Researcher: The target is a peptidase inhibitor family I36 protein from Streptomyces xanthochromogenes: MTGVAGVSPSEGCTPGYFCIYTGTDYTGTMFRMYHCAEYNLNNWNGVGSWINDNTGGAHALIQDRNYNTLVDTDPTNNWYNGSYNFAPAWHVKAC

The starting nanobody, numbered sequentially along its chain, is: DVQLVESGGGLVQPGGSLRLSCAASESDFSLYIMAWYRQGPGEQRELVAVITSDGRTGYADSVKGRFTISRDNAKNMVYLLMSNLRPEDTAVYYCNRIGGSPWGQGTQVTVSS

This is the structural model for those sequences.
């Protein structure tokens, strides 16, 4: 089951959250992560999308199985991607 | 229910400019990431530009440097300034919040000599 451990699906990406989507161009099921913590991704084996809507300049990191950074999201320069292959992604550090 | 009214489309020559407007009725407008999409004949709707509640912008590669998205949260308005228009920009343009439904009627932009 595609999801984020301990996170229920939500309808809107709002300020203060890092958001990931199961479909491209921000479609499908959306999960938003508020707390500055590590989140485990479940069964993300395909192309989706993400948005860093954090306040205060916080970076969210998309990480592989070994916690190496795959994407360092920057709310100024790298805050969205409408077509991202989540297959190697296992974790998110939402700050 | 959200109402979205797009306007400002028309027929322009290549190299021309248009400014599209989007009026939204939703009271929480200022919280949402808003976007412009377009759909050409027989095509799927595609994302053109996005803007966060605090004004950060993003663009599809095909329009970067030519289109500018902006918003006025006090008036619940989103705009798309289109410059240096090309025939491939011909489409019905829609606005919506990211993940939003339903869609407005859109506004037709036709770029032809």
């Amino acid at each position: 089951m595609t999801g984020v451990a301990g996170v229920s699906p939500s309808e809107g990406c709002t300020p203060g959250y890092f958001c990931i989507y199961t479909g491209t161009d921000y479609t499908g099921t959306m999960f938003r992560m508020y707390h500055c913590a590590e989140y485990n991704l479940n069964n993300w084996n395909g192309v989706g999308s993400w948005i860093n809507d954090n306040t205060g300049g916080a970076h969210a990191l998309i990480q592989d199985r070994n916690y190496n950074t795959l994407v360092d999201t920057d709310p100024t320069n790298n805050w969205y991607n409408g077509s991202y292959n989540f297959a190697p992604a296992w974790h998110v550090k939402a700050c | 229910d959200v109402q979205l009214v797009e306007s400002g489309g028309g027929l322009v020559q290549p190299g021309g400019s248009l400014r599209l407007s989007c009026a939204a009725s939703e009271s929480d407008f200022s919280l949402y990431i808003m976007a412009w999409y377009r759909q050409g004949p027989g095509e799927q709707r595609e994302l053109v530009a996005v803007i966060t509640s605090d004004g950060r912008t993003g663009y599809a590669d095909s329009v970067k440097g030519r289109f500018t998205i902006s918003r006025d949260n006090a008036k619940n308005m989103v705009y798309l300034l289109m410059s240096n228009l090309r025939p491939e920009d011909t489409a019905v343009y829609y606005c919506n919040r990211i993940g939003g439904s339903p869609w407005g009627q859109g506004t037709q932009v036709t770029v032809s000599s």

Modeller: Every structure and binding outcome here is a prediction, with no measurement behind it.

Researcher: What does I98Y do in the binder's CDR3?

Modeller: It is expected to hurt. Ile98 rests against the target's Tyr21 and Tyr26, whereas the tyrosine mutant has no reliably modelled placement. A rigid ring may fit poorly there.

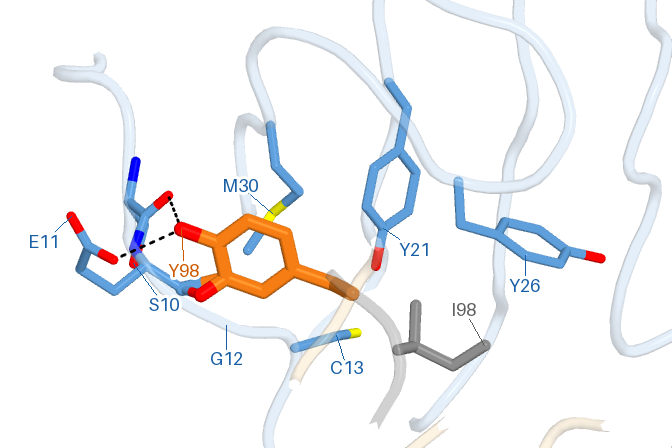
I98Y near target Tyr21 and Tyr26, with the old side chain gray, the new one orange and target residues blue. These views use one predicted model apiece and draw its polar contacts as dashes; the text follows the consensus of the predictions, so the two can differ.

Researcher: And R56V, in CDR2?

Modeller: Predicted binding is reduced. Arg56 forms a salt bridge with target Asp53, hydrogen-bonds to the target backbone at Asn52 and Pro75, and lies against Pro75 and Trp79. Valine lacks that reach and charge, which may explain why the mutant's position on the target is uncertain.

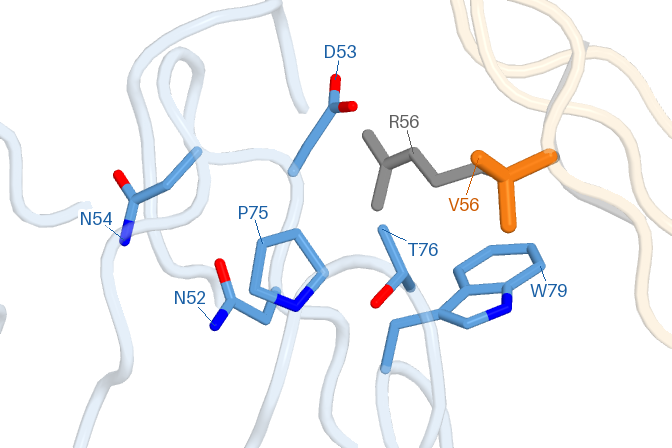
R56V with target Asn52, Asp53, Pro75 and Trp79.

Researcher: What about I98R?

Modeller: Predicted binding is essentially unchanged, so Ile98 stays. Arginine keeps the contacts with target Tyr21 and Tyr26, probably through its flexible hydrocarbon stem, although binder Val50 slips off target Trp79.

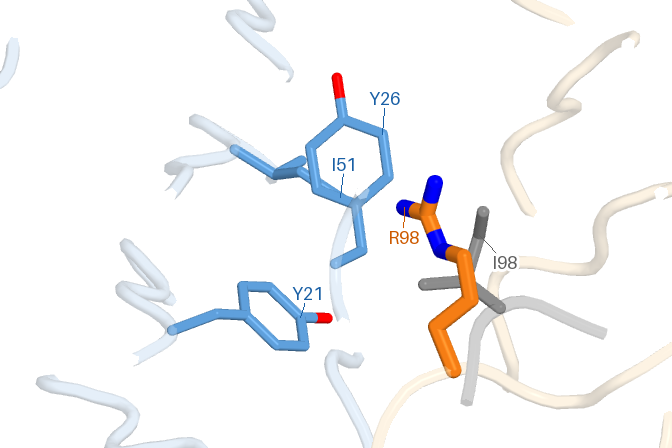
I98R with target Tyr21, Tyr26 and Ile51.

Researcher: How does I98W fare?

Modeller: It is computed to be unfavorable. No dependable arrangement emerges to replace isoleucine's packing against the two target tyrosines. Both aromatic substitutions suggest that this site suits a slimmer side chain.

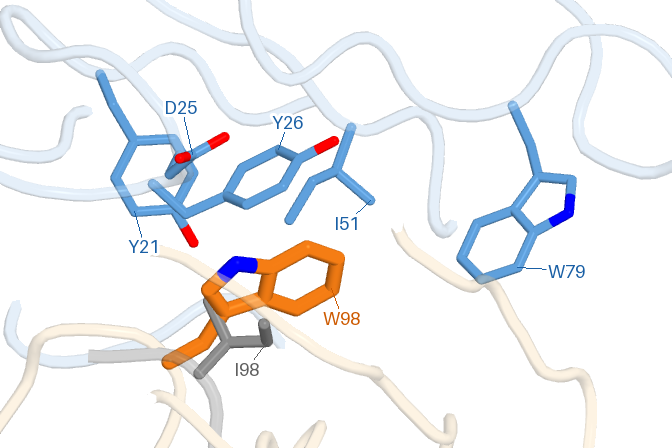
I98W with target Tyr21, Tyr26, Ile51 and Trp79.

Researcher: What happens with L31F in CDR1?

Modeller: The modelled interaction stays about the same. Leucine and phenylalanine both only graze target Cys13, Thr14 and Pro15, so the ring seems to find little extra surface to cover.

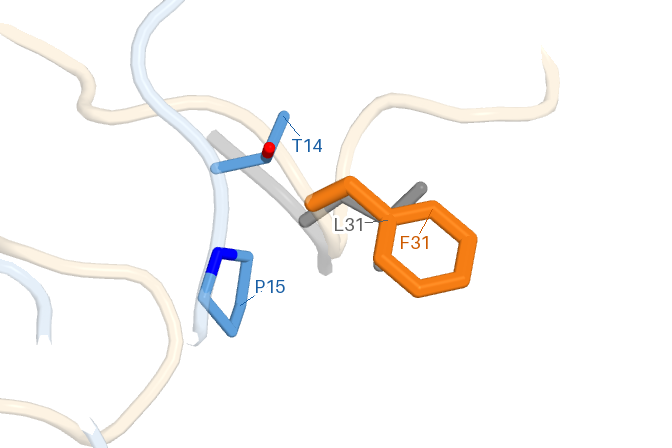
L31F with target Thr14 and Pro15.

Researcher: And T57I in CDR2?

Modeller: It is expected to help, and this mutant becomes the best design so far. Isoleucine, like threonine, merely brushes target Trp79. Elsewhere, binder Ile98 gains contact with target Ile51, while binder Val50 loses its packing against Trp79. These shifts don't clearly explain the gain.

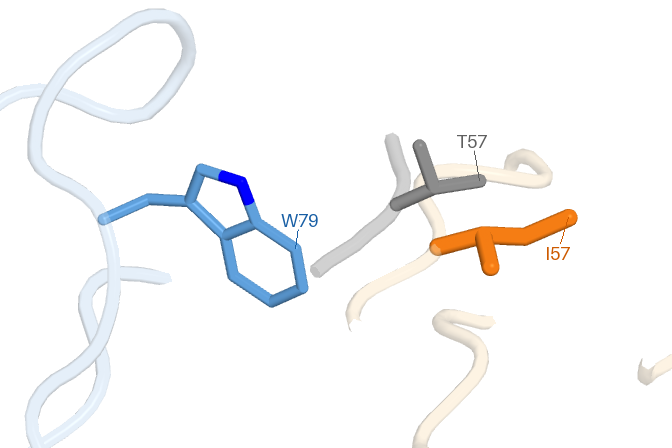
T57I with target Trp79.

Researcher: With Ile57 in place, what does L31R do?

Modeller: Predicted binding is about unchanged, and Leu31 stays. Arginine skims target Cys13, Thr14 and Pro15 just as leucine does. This position appears too peripheral for its chemistry to matter much.

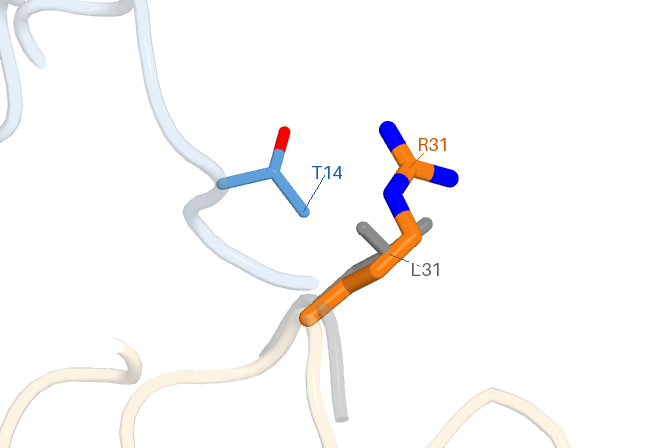
L31R with target Thr14.

Researcher: What about V50W in CDR2?

Modeller: The modelled interaction gets much stronger, making this the best design so far. Valine hardly reaches target Trp79, but tryptophan nestles against Tyr26, Trp79 and Tyr80. Its broad ring probably fills space that valine leaves open in this aromatic patch. Binder Arg97 also gains a hydrogen bond to the backbone of target Glu11. Together these apparently outweigh the lost contacts of binder Tyr37 and Leu47 with target Asp25, and of binder Ile98 with target Ile51.

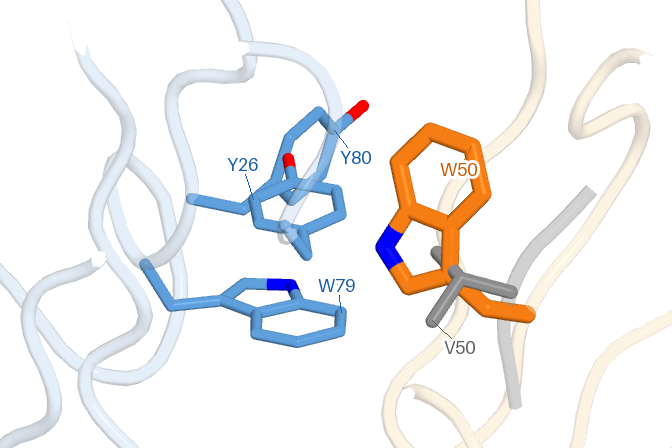
V50W with target Tyr26, Trp79 and Tyr80.

Researcher: Carrying Trp50 forward, how does G58Q fare?

Modeller: It is expected to hurt badly. Gly58, in CDR2, sits just at the edge of target Trp79 and Tyr80. Glutamine lies against Tyr80 and hydrogen-bonds to it, and more packing appears elsewhere, but binder Arg97 loses its bond to target Glu11. The added contacts don't account for the drop; perhaps a side chain here shifts how the binder sits.

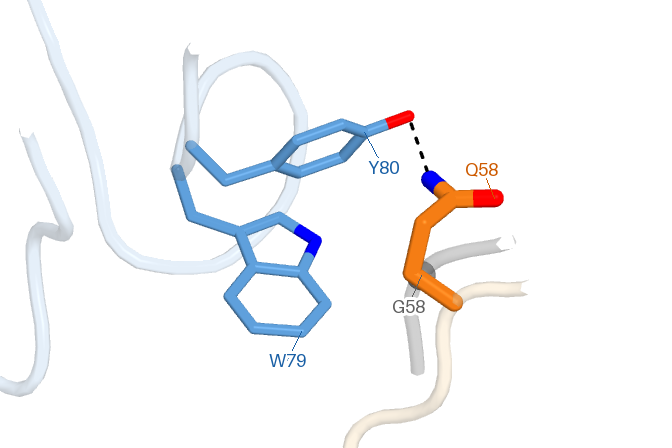
G58Q with target Trp79 and Tyr80.

Researcher: And Y32P in CDR1?

Modeller: Predicted binding is reduced. Tyr32 leans on target Thr14, while proline makes only glancing contact with Glu11, Cys13 and Thr14. Binder Ile33 gains a backbone hydrogen bond with target Cys13, and binder Arg97 switches from target Glu11 to Ser10. Losing the ring, or constraining the loop, may cost more than this rearrangement returns.

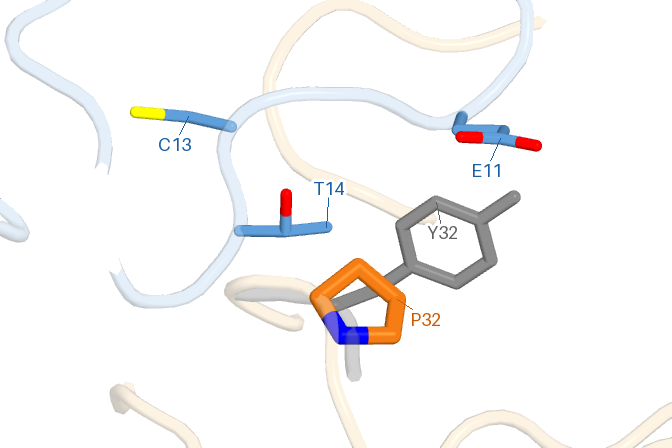
Y32P with target Glu11, Cys13 and Thr14.

Researcher: What does Y59G do in CDR2?

Modeller: It is computed to be neutral, so Tyr59 stays. Either residue has only slight contact with target Tyr80, suggesting that this side chain adds little to the interface.

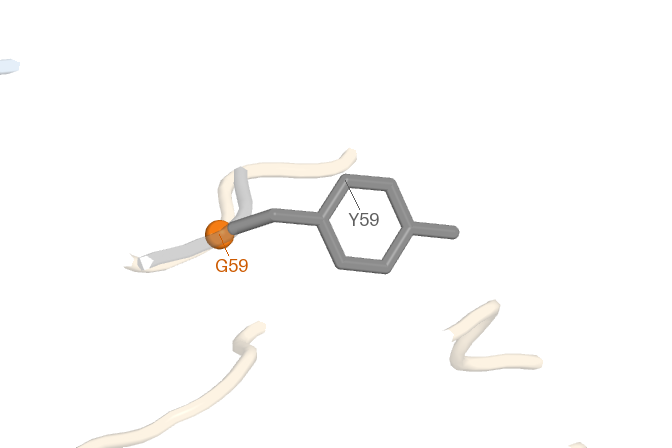
Y59G, with no target residue close enough to be drawn.

Researcher: How about R97K in CDR3?

Modeller: The modelled interaction holds roughly steady, and Arg97 stays. Arginine's hydrogen bond to the backbone of target Glu11 gives way to one from lysine to the backbone of Ser10, with some packing there. Binder Tyr32 also meets target Gly12. Either long, positive side chain seems to suit this target loop.

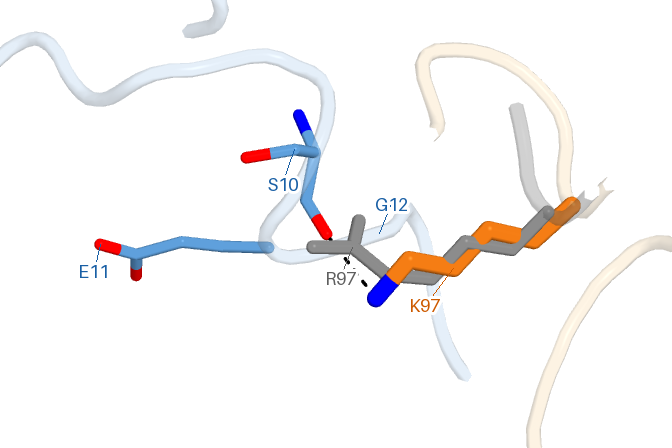
R97K with target Ser10, Glu11 and Gly12.

Researcher: And T52N in CDR2?

Modeller: Predicted binding is improved, and this becomes the best design so far. Asparagine keeps threonine's contact with target Trp79 and adds a hydrogen bond to target Asp53. Binder Arg56 gains a bond to the backbone of target Asn54, and binder Asp54 no longer sits close to the like-charged Asp53. A better polar match around that aspartate is the likely reason.

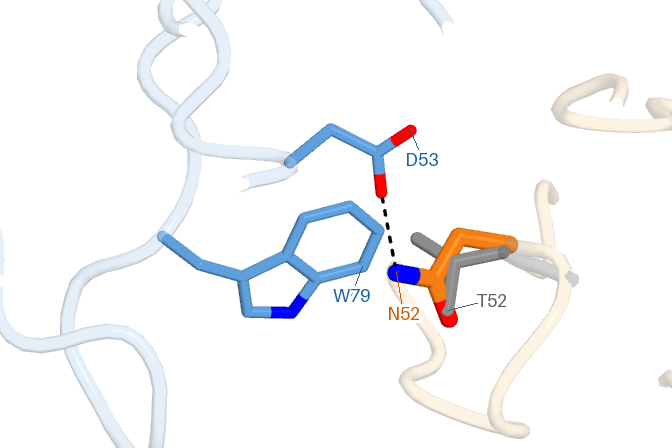
T52N with target Asp53 and Trp79.

Researcher: Keeping binder Asn52, what happens with G99T in CDR3?

Modeller: The modelled interaction gets weaker. Glycine lightly touches target Glu11, whereas threonine presses against target Tyr21. Binder Arg97 trades its hydrogen bond to the Glu11 backbone for a salt bridge with that residue. These contacts don't explain the loss, though the loop may need glycine's flexibility.

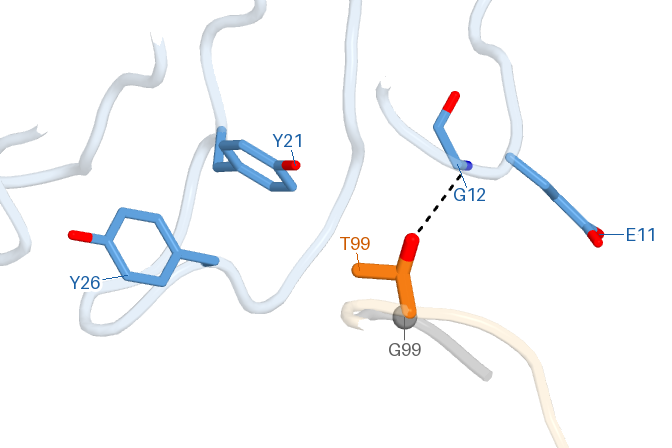
G99T with target Glu11, Gly12, Tyr21 and Tyr26.

Researcher: What about R56T?

Modeller: It is computed to be strongly unfavorable. Threonine still touches target Trp79, but gives up the salt bridge with Asp53, the bonds to the Asn52 and Asn54 backbone, and the Pro75 contact. Farther off, binder Ile33, Arg97 and Ile98 lose target Cys13, Glu11 and Tyr21, respectively. Taken with the valine mutant, this suggests that arginine anchors the wider interface.

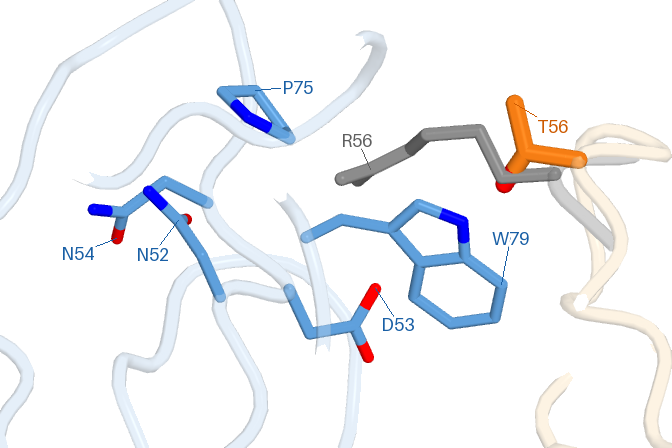
R56T with target Asn52, Asp53, Asn54, Pro75 and Trp79.

Researcher: How does W50V fare in this background?

Modeller: Predicted binding is greatly reduced. Valine contacts target Trp79 and Tyr80 but misses Tyr26, and binder Arg97 lets go of target Glu11. A backbone hydrogen bond from binder Tyr59 to target Tyr80 and packing of binder Ile98 against target Ile51 don't compensate. The reversal supports the idea that a large ring is valuable for spanning the aromatic patch.

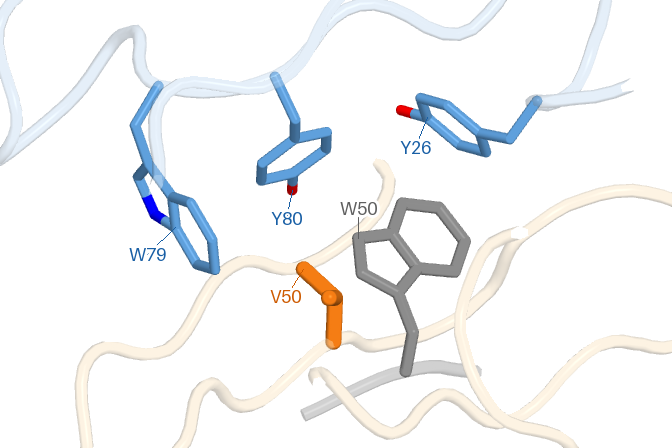
W50V with target Tyr26, Trp79 and Tyr80.

Researcher: And R97D?

Modeller: The modelled interaction gets far weaker. Aspartate loses arginine's hydrogen bond to target Glu11 and finds no lasting partner. Binder Asp1 also ends up near the like-charged Glu11, while binder Tyr37 and Leu47 regain target Asp25. Since lysine is tolerated, the short, negative side chain is probably a poor match for this acidic spot.

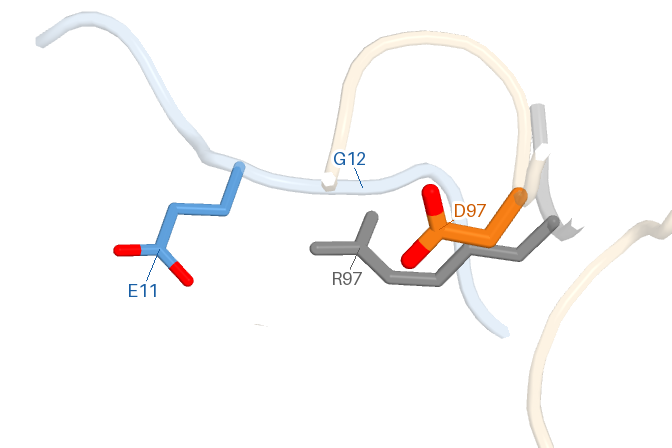
R97D with target Glu11 and Gly12.

Researcher: What does Y32F do?

Modeller: It is expected to make little difference, so Tyr32 stays. Phenylalanine rests on target Thr14 as tyrosine does. Alongside the proline mutant, this suggests that the ring matters more than the hydroxyl.

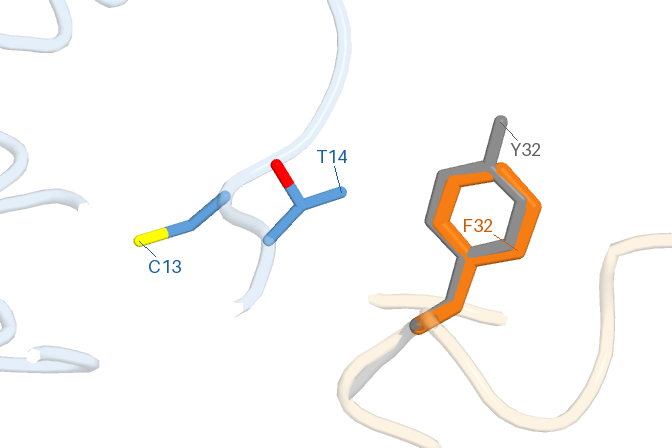
Y32F with target Cys13 and Thr14.

Researcher: Which design comes out best overall?

Modeller: The one carrying V50W+T52N+T57I, with a confidently modelled interface and much stronger predicted binding than the start: DVQLVESGGGLVQPGGSLRLSCAASESDFSLYIMAWYRQGPGEQRELVAWINSDGRIGYADSVKGRFTISRDNAKNMVYLLMSNLRPEDTAVYYCNRIGGSPWGQGTQVTVSS

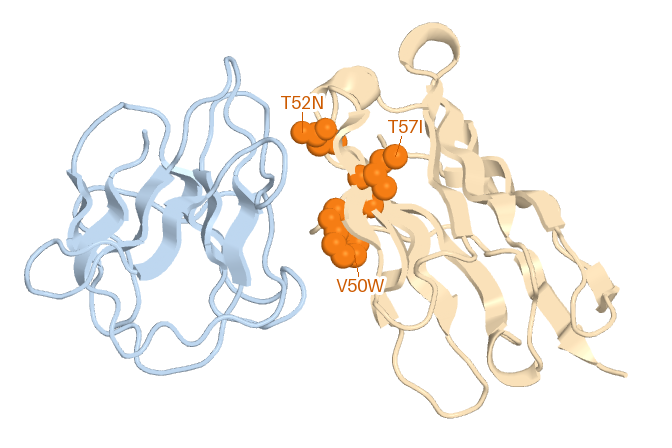
The final complex, with the target pale blue, the binder pale orange and the side chains that differ from the start as orange spheres.

Researcher: So what does this target want from a binder?

Modeller: The predictions favor a large aromatic at binder position 50, spanning target Tyr26, Trp79 and Tyr80. Around target Asp53, they favor arginine at 56 for its salt bridge and backbone bonds, with asparagine at 52 as a further hydrogen-bond partner. Position 97 suits arginine or lysine beside target Ser10 and Glu11, position 98 a non-aromatic chain such as isoleucine against target Tyr21 and Tyr26, and position 32 a ring against target Thr14.

Isoleucine is preferred to threonine at 57, for unclear reasons, while 31 and 59 tolerate the changes tried. Binder Ile33 and Leu47 supply hydrophobic contacts, but neither is varied. The predictions argue against shortening Arg56, shrinking Trp50, and placing aspartate at 97, bulky rings at 98 or proline at 32. They also favor keeping glycine at 58 and 99, where larger residues add contacts yet weaken the modelled interaction.